# A nanobody against an anti-sigma factor antagonist

The target is an anti-sigma factor antagonist from Thermoleophilia.

Target sequence: MRRLRRRRGSLGSVTILEFETREQADRACVALRGELDLSTAEKVERELHRIEKTGTKLVVLDLSALTFLDSTGLRLIVGADQRARRSDRRLAVVRGPATIQRVFTITKLDERLEMVDSAGQV

Starting nanobody, numbered sequentially along its chain: DVQLQASGGGSVQAGGSLRLSCVASQNISDFRLIGWYRQVPGSQRERVALIFSNSISYAGSVEGRFTISRDNAKNSIYLQMNNLKPEDSAVYYCRALGSRSYWGQGTQVTVSS

In silico complex, binder last:
């Protein structure tokens, strides 16, 4: 069964993060647009937990339209990776723009995470 | 602390076959993802074939021609490449993902028409 679902990360006059979830029989892809930080991370984390509870074996977290990432957003991604490893679930991360990727390179998380250039490479 | 040694590359005519090998310095059953990537100059490293837990995944361009396998007793990962094409020419890298991601040094495959 294929299902397309679109969700917004926040509502109101200031929207700095949007995300879109696409669920397929063999995977779920969460695409982020905007800024993943202290103010926006909770909604994304709730969506990831919801997806994980569906029993999917492959989660794709797409950072290609992300414009900002702080330590809170980074902890969210690390937490998702840790949960995936404990549950024998595959987490693949689509690379963000160069400024975002520098965070992963400096912390060497690009060596820990399965990072890809596009969802098609998963 | 984990070392991967790739070998088996070389030159071959189109339609030929090669078998790549990658030997790990520790037990490969400890890695949740193992596999092969390739890179041509000026391009990003691309997925060729992966084993994740009980699942095998191939790039569409190699499916039906390449076969990934492993031998846990020899701590080795293999890529059997059949019906090779000039566009398969690249440096091939093995990868193992456990607590960290480890890469082999690479082995050159050159396919001439």
């Amino acid at each position: 069964m294929r299902r397309l679902r679109r969700r917004r990360g926040s509502l109101g006059s200031v929207t700095i993060l949007e995300f879109e979830t696409r669920e397929q029989a063999d995977r779920a892809c969460v695409a982020l647009r905007g800024e993943l930080d202290l103010s926006t991370a909770e909604k994304v984390e709730r969506e990831l937990h919801r997806i994980e509870k569906t029993g999917t074996k492959l989660v794709v977290l797409d950072l290609s339209a992300l414009t900002f990432l702080d330590s809170t957003g980074l902890r969210l991604i690390v937490g998702a990776d840790q949960r995936a490893r404990r549950s024998d679930r595959r987490l693949a991360v689509v690379r963000g723009p160069a400024t975002i990727q520098r965070v992963f390179t400096i912390t060497k998380l690009d060596e820990r995470l399965e990072m890809v250039d596009s969802a098609g490479q998963v | 602390d984990v070392q991967l040694q790739a070998s088996g590359g070389g030159s071959v005519q189109a339609g030929g076959s090669l078998r790549l090998s990658c030997v790990a310095s520790q037990n490969i059953s400890d890695f949740r993802l193992i596999g092969w990537y390739r890179q041509v100059p000026g391009s990003q490293r691309e997925r060729v074939a992966l084993i994740f837990s009980n699942s095998i995944s191939y790039a569409g361009s190699v499916e039906g021609r390449f076969t990934i396998s492993r031998d846990n007793a020899k701590n080795s990962i293999y890529l059997q490449m059949n019906n090779l094409k000039p566009e398969d020419s690249a440096v091939y890298y093995c990868r193992a993902l456990g607590s960290r991601s480890y890469w082999g040094q690479g082995t050159q495959v050159t396919v001439s028409s």

All structures and binding effects described here are computed, not measured.

## The binder loops around target R85, D88 and R89

Step 1 makes the binder substitutions R32N, S53N and S99N, and predicted affinity falls. In the starting design, R32 in CDR1 lies against target R85 and hydrogen-bonds to the backbone of target R89, while S53 in CDR2 hydrogen-bonds to target D88. Asparagine may preserve neither arrangement, but the variant cannot be placed reliably, so its contacts are unknown. The starting design remains the incumbent, the best so far.

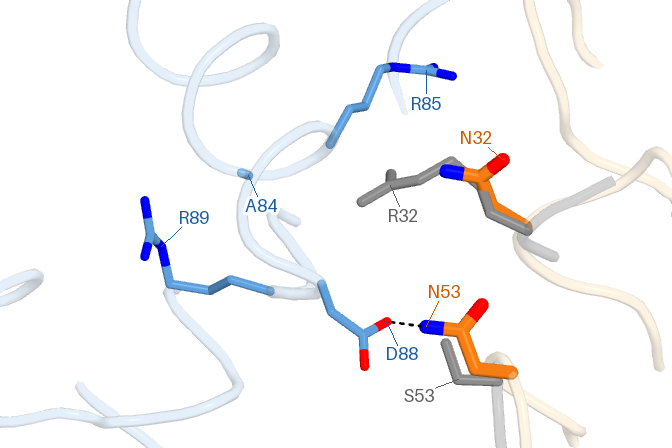
R32N and S53N near target R85, D88 and R89, with old side chains gray, new ones orange and target residues blue. The close-ups each come from a single predicted structure, whose polar contacts are dashed; the text goes by what most predictions agree on, which may be fewer bonds.

Step 2 combines L33I, S53R and S99R, and is predicted to bind worse. Binder L33 only grazes target E114, as S99 in CDR3 does target R85 and R112. No dependable pose emerges, though an arginine at 99 could plausibly be repelled by those two arginines.

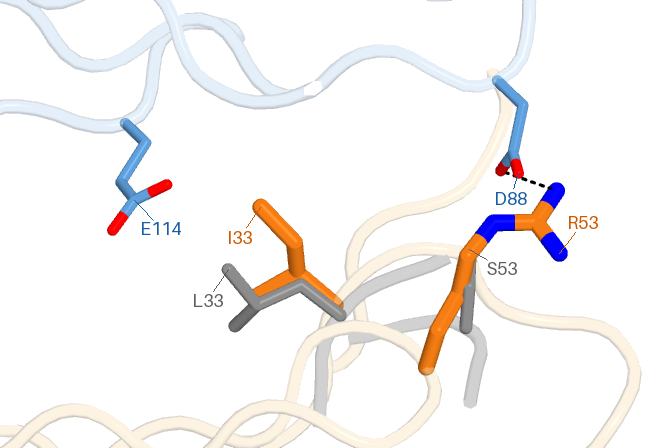
S53R and L33I with target D88 and E114.

With R32K, L33F and G98I in step 3, predicted affinity decreases sharply. The backbone of binder G98 hydrogen-bonds to target R85 in the incumbent. Glycine allows conformations that isoleucine resists, so the loop may be distorted, but the new geometry is uncertain and the other substitutions could matter as much.

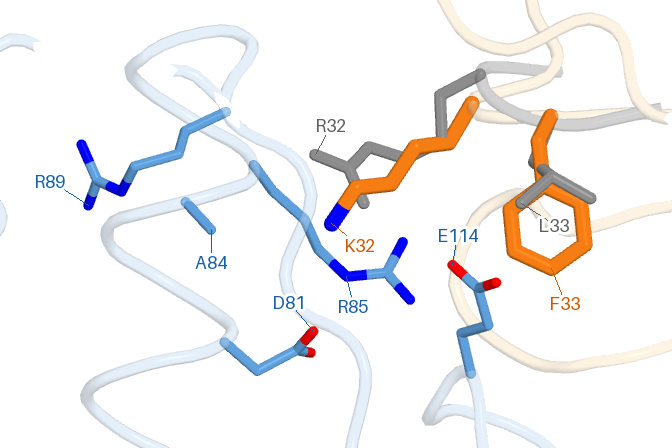
R32K and L33F, laid onto the incumbent's pose, near target R85, R89 and E114.

Step 4 pairs F52Y with S99E, and the predicted effect is strongly negative. Binder F52 rests against target R89 and R90. Tyrosine keeps that ring, and glutamate should suit the arginines near position 99, yet the model finds no convincing arrangement. The old contacts do not explain this result.

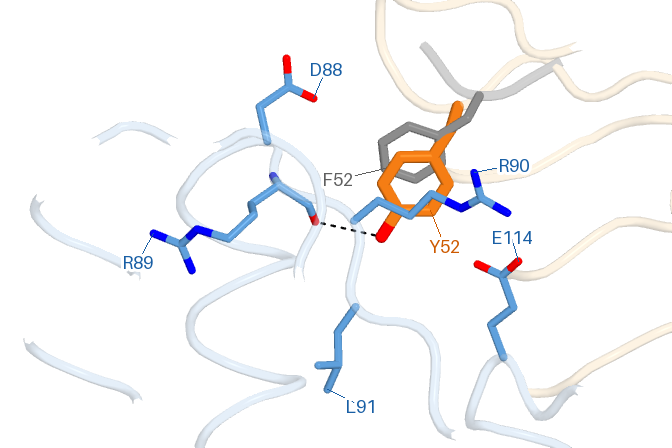
F52Y with target D88, R89 and R90.

## The edges near target R90 and R112

Step 5 introduces L33N, L50W and S99Y, making the binder much less likely to bind, by the model. All three original residues make only marginal contact, L50 with target R90 and E114. Two large rings may be too much for these edges, although no trustworthy pose confirms crowding.

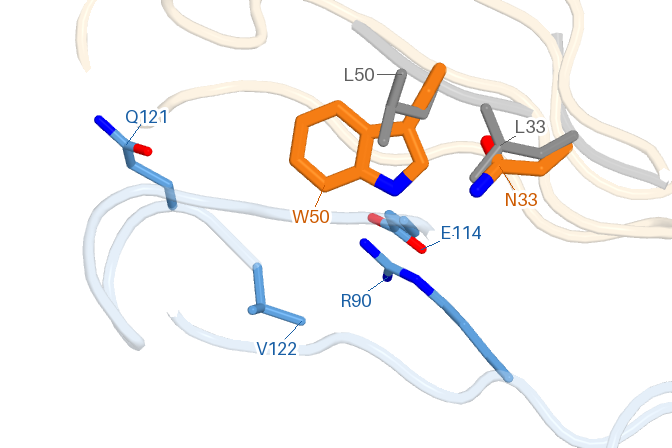
L50W and L33N, laid onto the incumbent's pose, near target R90, E114 and V122.

For R32P, S99N and R100K in step 6, predicted affinity falls steeply. Proline removes the long side chain lying against target R85 and constrains the backbone. Lysine keeps the charge of R100 but may alter its salt bridge to target E111. Both explanations are tentative, since the complex is poorly defined.

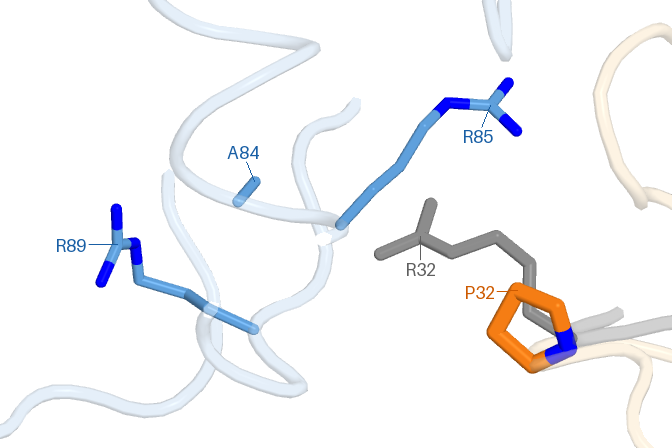
R32P with target A84, R85 and R89.

Step 7 tries S53G, S57D and S99D, and is predicted to bind far worse. Glycine removes the hydroxyl available to target D88, while binder S57 has no stable contact to lose. Adding acids against an arginine-rich surface is apparently not enough, and where they would sit is unresolved.

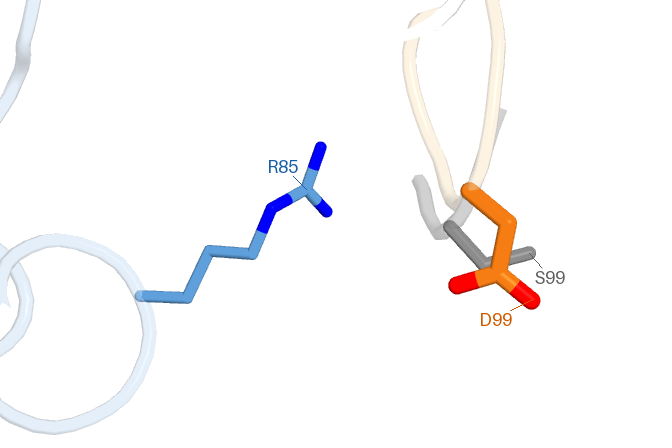
S99D with target R85.

In step 8, R32W and S99W have a large negative predicted effect. Both positions border target R85 in the incumbent. Tryptophan can stack against arginine, but two such bulky rings might compete for space; the variant's placement is too uncertain to tell.

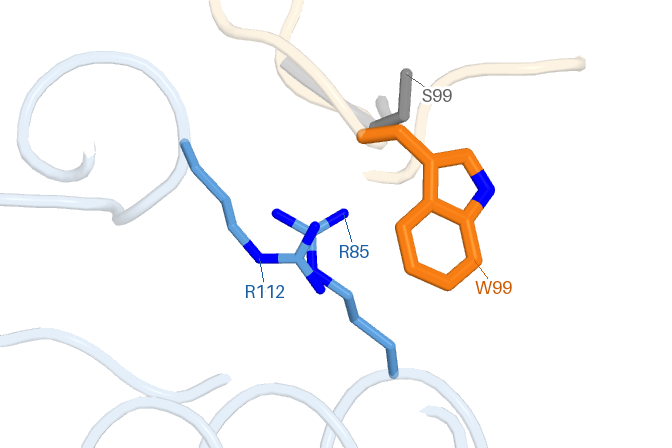
S99W, laid onto the incumbent's pose, with target R85 and R112.

Step 9 changes CDR2 with L50R, S53N and S57M, and predicted affinity decreases greatly. Position 50 gains a positive charge near target R90, and position 53 loses the serine that bonds to target D88. Either could hurt, though there are no reliable new contacts to inspect.

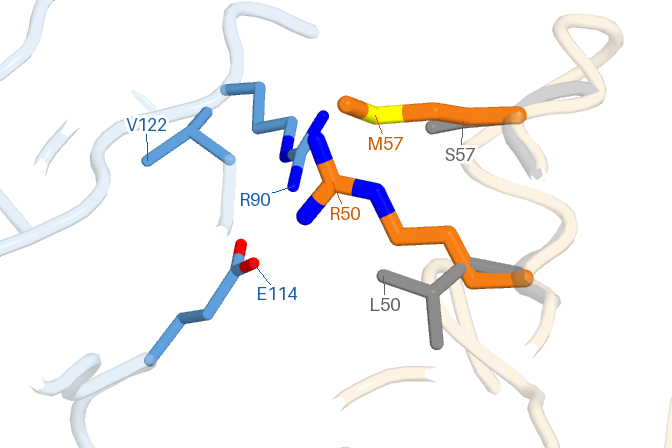
L50R and S57M, laid onto the incumbent's pose, with target R90, E114 and V122.

## Binder position 32 and its target neighbors

Step 10, R32K with R100Y, is less likely to bind, by the model. Tyrosine cannot retain the salt bridge to target E111. Lysine keeps a positive charge beside target R85 while giving up arginine's flat stacking surface. The pose is unsettled, and the two possible costs cannot be separated.

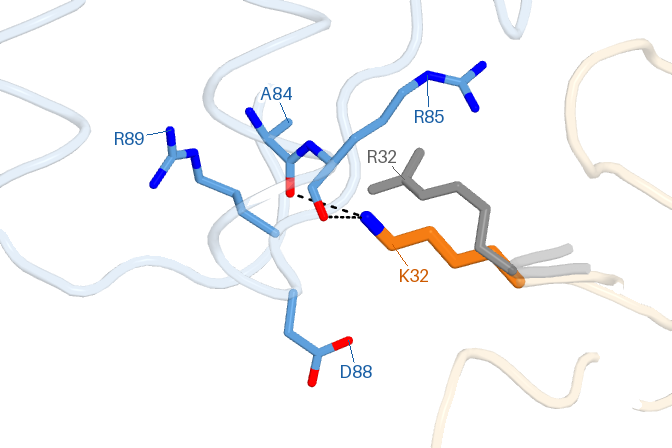
R32K with target A84, R85, D88 and R89.

Step 11 pairs R32K with L50I, and predicted affinity falls a long way, again without a well-defined complex. Lysine may miss the bond to the target R89 backbone, or isoleucine's branching may fit poorly near target R90. Even conservative substitutions can be costly, and the starting design is still the incumbent.

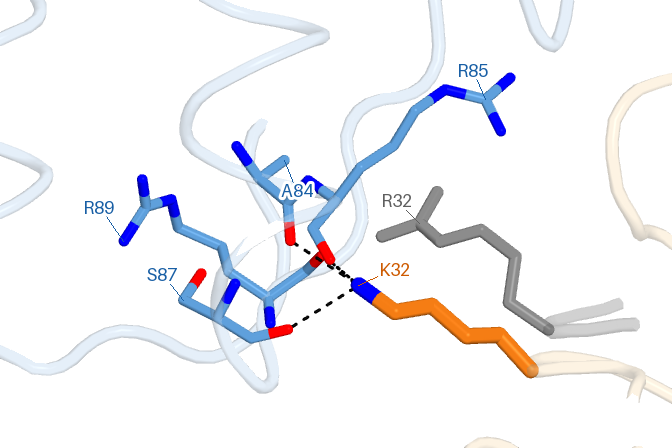
R32K with target A84, R85, S87 and R89.

Step 12 combines R32Y, L33I and S99E, and predicted affinity rises. Y32 still lies against target R85, now without a like charge, and hydrogen-bonds to the backbone of target L91 as well as R89. I33 sits more closely against target E114, and E99 turns a glancing contact into a salt bridge with target R112. In the binder framework, Q44 loses its packing against target D117, and R47 comes near the like charge of target R90.

Better charge matching probably outweighs those costs, but no substitution earns the credit alone. L33I and S99E also occur in steps 2 and 4, respectively, so the accompanying changes matter. All three substitutions enter the new incumbent.

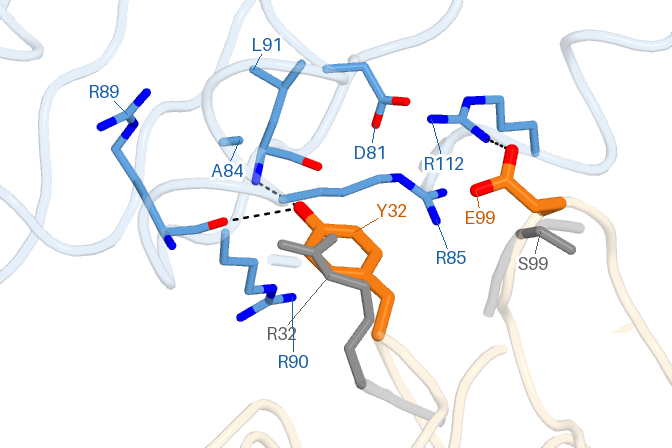
R32Y and S99E with target R85, R89, L91 and R112.

## CDR2 against target D88 and R90

Step 13 adds F52Y and S53G, and is predicted to bind better. Where F52 touches target D88, R89 and R90, Y52 lies against target K57 and R90. G53 gives up the hydrogen bond to target D88. Meanwhile, binder Y32 gains packing against target A84 and R89, and Q44 hydrogen-bonds to target D117, although S101 loses its packing against target E111.

A more flexible CDR2 may let neighboring residues settle closer. This variant contains both substitutions from step 4, which suggests that their effect depends on the surrounding sequence. It becomes the incumbent.

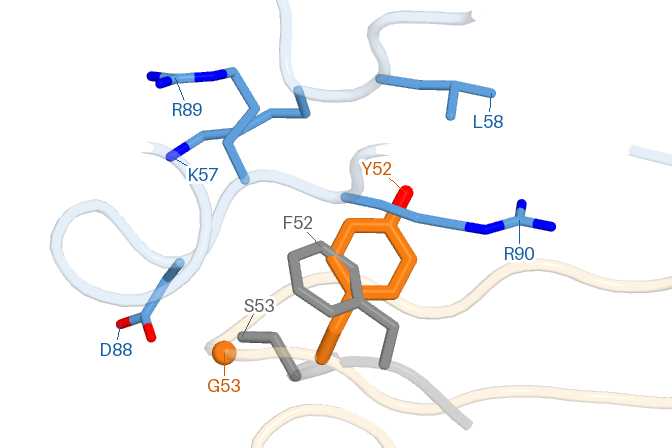
F52Y and S53G with target K57, D88, R89 and R90.

For I34L, S57D and R95K in step 14, the predicted effect is positive. D57 forms a salt bridge with target R90, which serine only brushes. Binder position 34 has no persistent contact before or after, and K95 loses arginine's faint touch on target E114. Binder S101 also gains a hydrogen bond to the target E111 backbone.

The salt bridge is the most visible explanation, but S57D is never tested alone and does not rescue step 7. All three substitutions are carried forward.

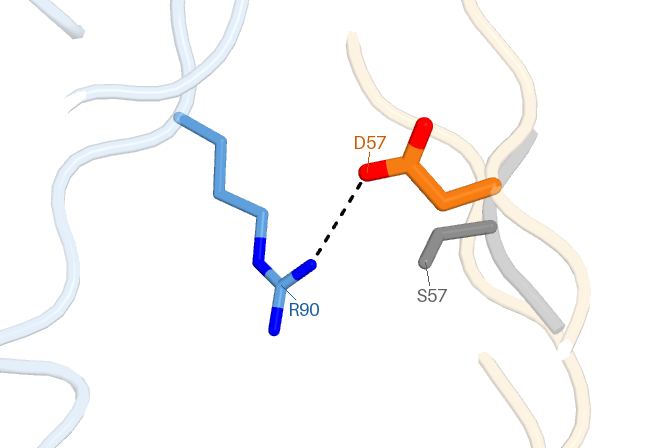
S57D with target R90.

Step 15 makes L50R, G53P and R100D, and is much less likely to bind, by the model. In the incumbent, L50 rests against target R90, and R100 against target E111. Each replacement there carries the same charge as its target neighbor, while proline stiffens CDR2. Repulsion is plausible, though no reliable structure shows it.

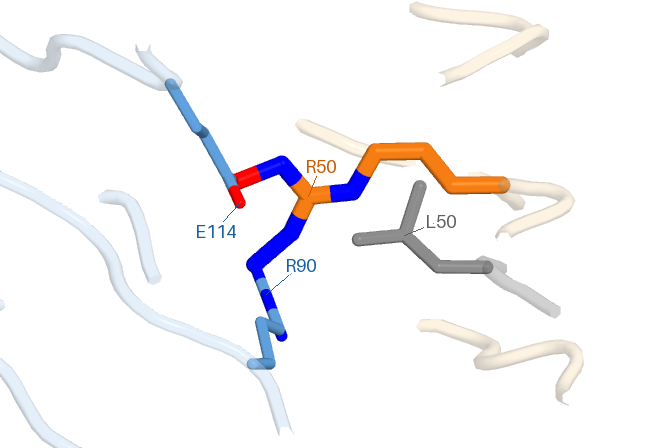
L50R with target R90 and E114.

## The target backbone at E111, R89 and L91

With L50E and S101Y in step 16, predicted affinity decreases sharply. Binder S101 hydrogen-bonds to the target E111 backbone, partly through its own backbone, and tyrosine may disrupt that close approach. Glutamate could complement target R90 but sacrifices leucine's nonpolar surface. The uncertain pose leaves the cause open, and the incumbent stands.

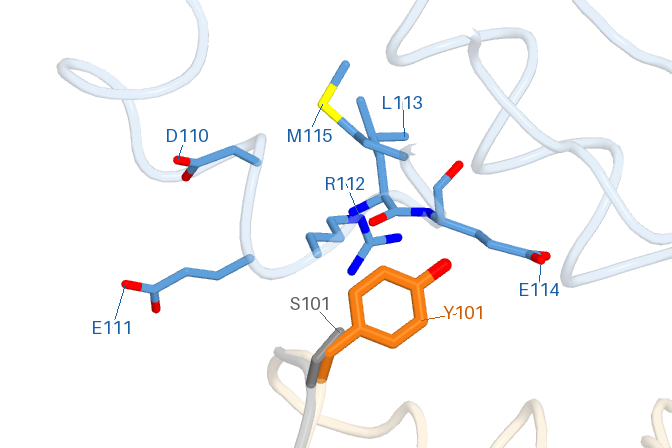
S101Y, laid onto the incumbent's pose, with target E111, R112 and E114.

Step 17 brings Y32H, I33L and G53L, and is predicted to bind far worse. Y32 spans target A84, R85 and R89 and bonds to the target backbone, which the shorter histidine may not reach. Binder I33 and G53 make only light contact, but replacing them could reshape their loops. The variant has no dependable placement and is not kept.

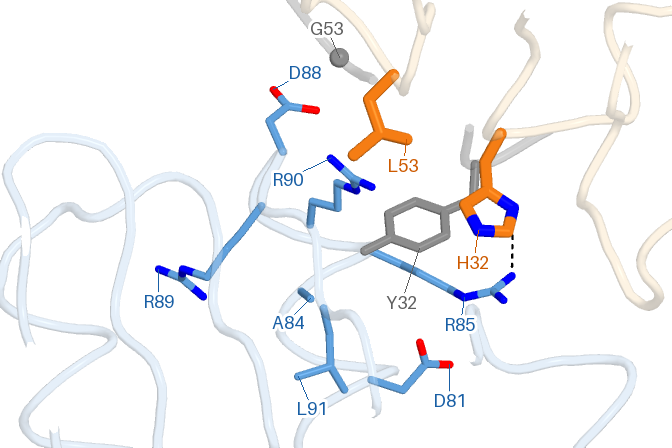
Y32H and G53L with target A84, R85, D88, R89 and L91.

## The whole interface

The best design is the incumbent from step 14, carrying R32Y, L33I, I34L, F52Y, S53G, S57D, R95K and S99E. It is predicted to bind far better than the start, with a confidently modelled interface.

Final sequence: DVQLQASGGGSVQAGGSLRLSCVASQNISDFYILGWYRQVPGSQRERVALIYGNSIDYAGSVEGRFTISRDNAKNSIYLQMNNLKPEDSAVYYCKALGERSYWGQGTQVTVSS

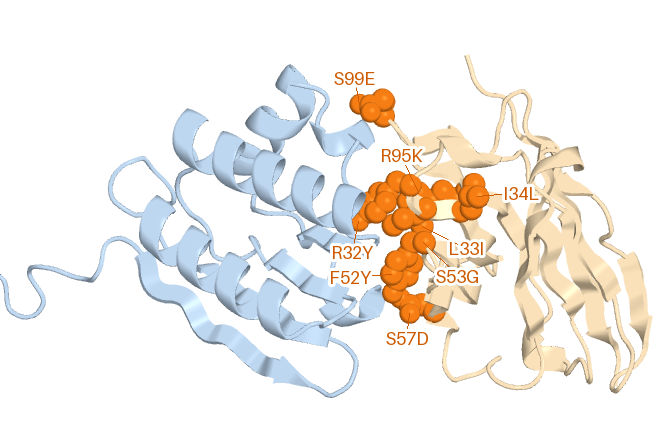
The final complex, with the target pale blue, the binder pale orange and side chains that differ from the start as orange spheres.

The predictions favor a binder that meets this target's arginines with aromatic rings and well-placed acids. Tyrosine at binder position 32 covers target A84, R85 and R89 and bonds to the backbone of target R89 and L91. Binder L50 and Y52 lie against target R90, while D57 pairs with its charge. Binder L97 and E99 similarly give target R112 both packing and a salt bridge.

The favored design keeps small residues at binder positions 98 and 101, whose backbones bond to target R85 and E111, respectively, and retains R100 against target E111. Its framework contributes too, with Q44 bonding to target D117 and Q121, and R47 to target V122.

The predictions disfavor combinations that put bulk at binder positions 98 or 101, replace L50, or place arginine or a large ring at 99. Because every step changes several residues, these preferences apply to combinations, and even a chemically suitable side chain appears to need compatible neighbors.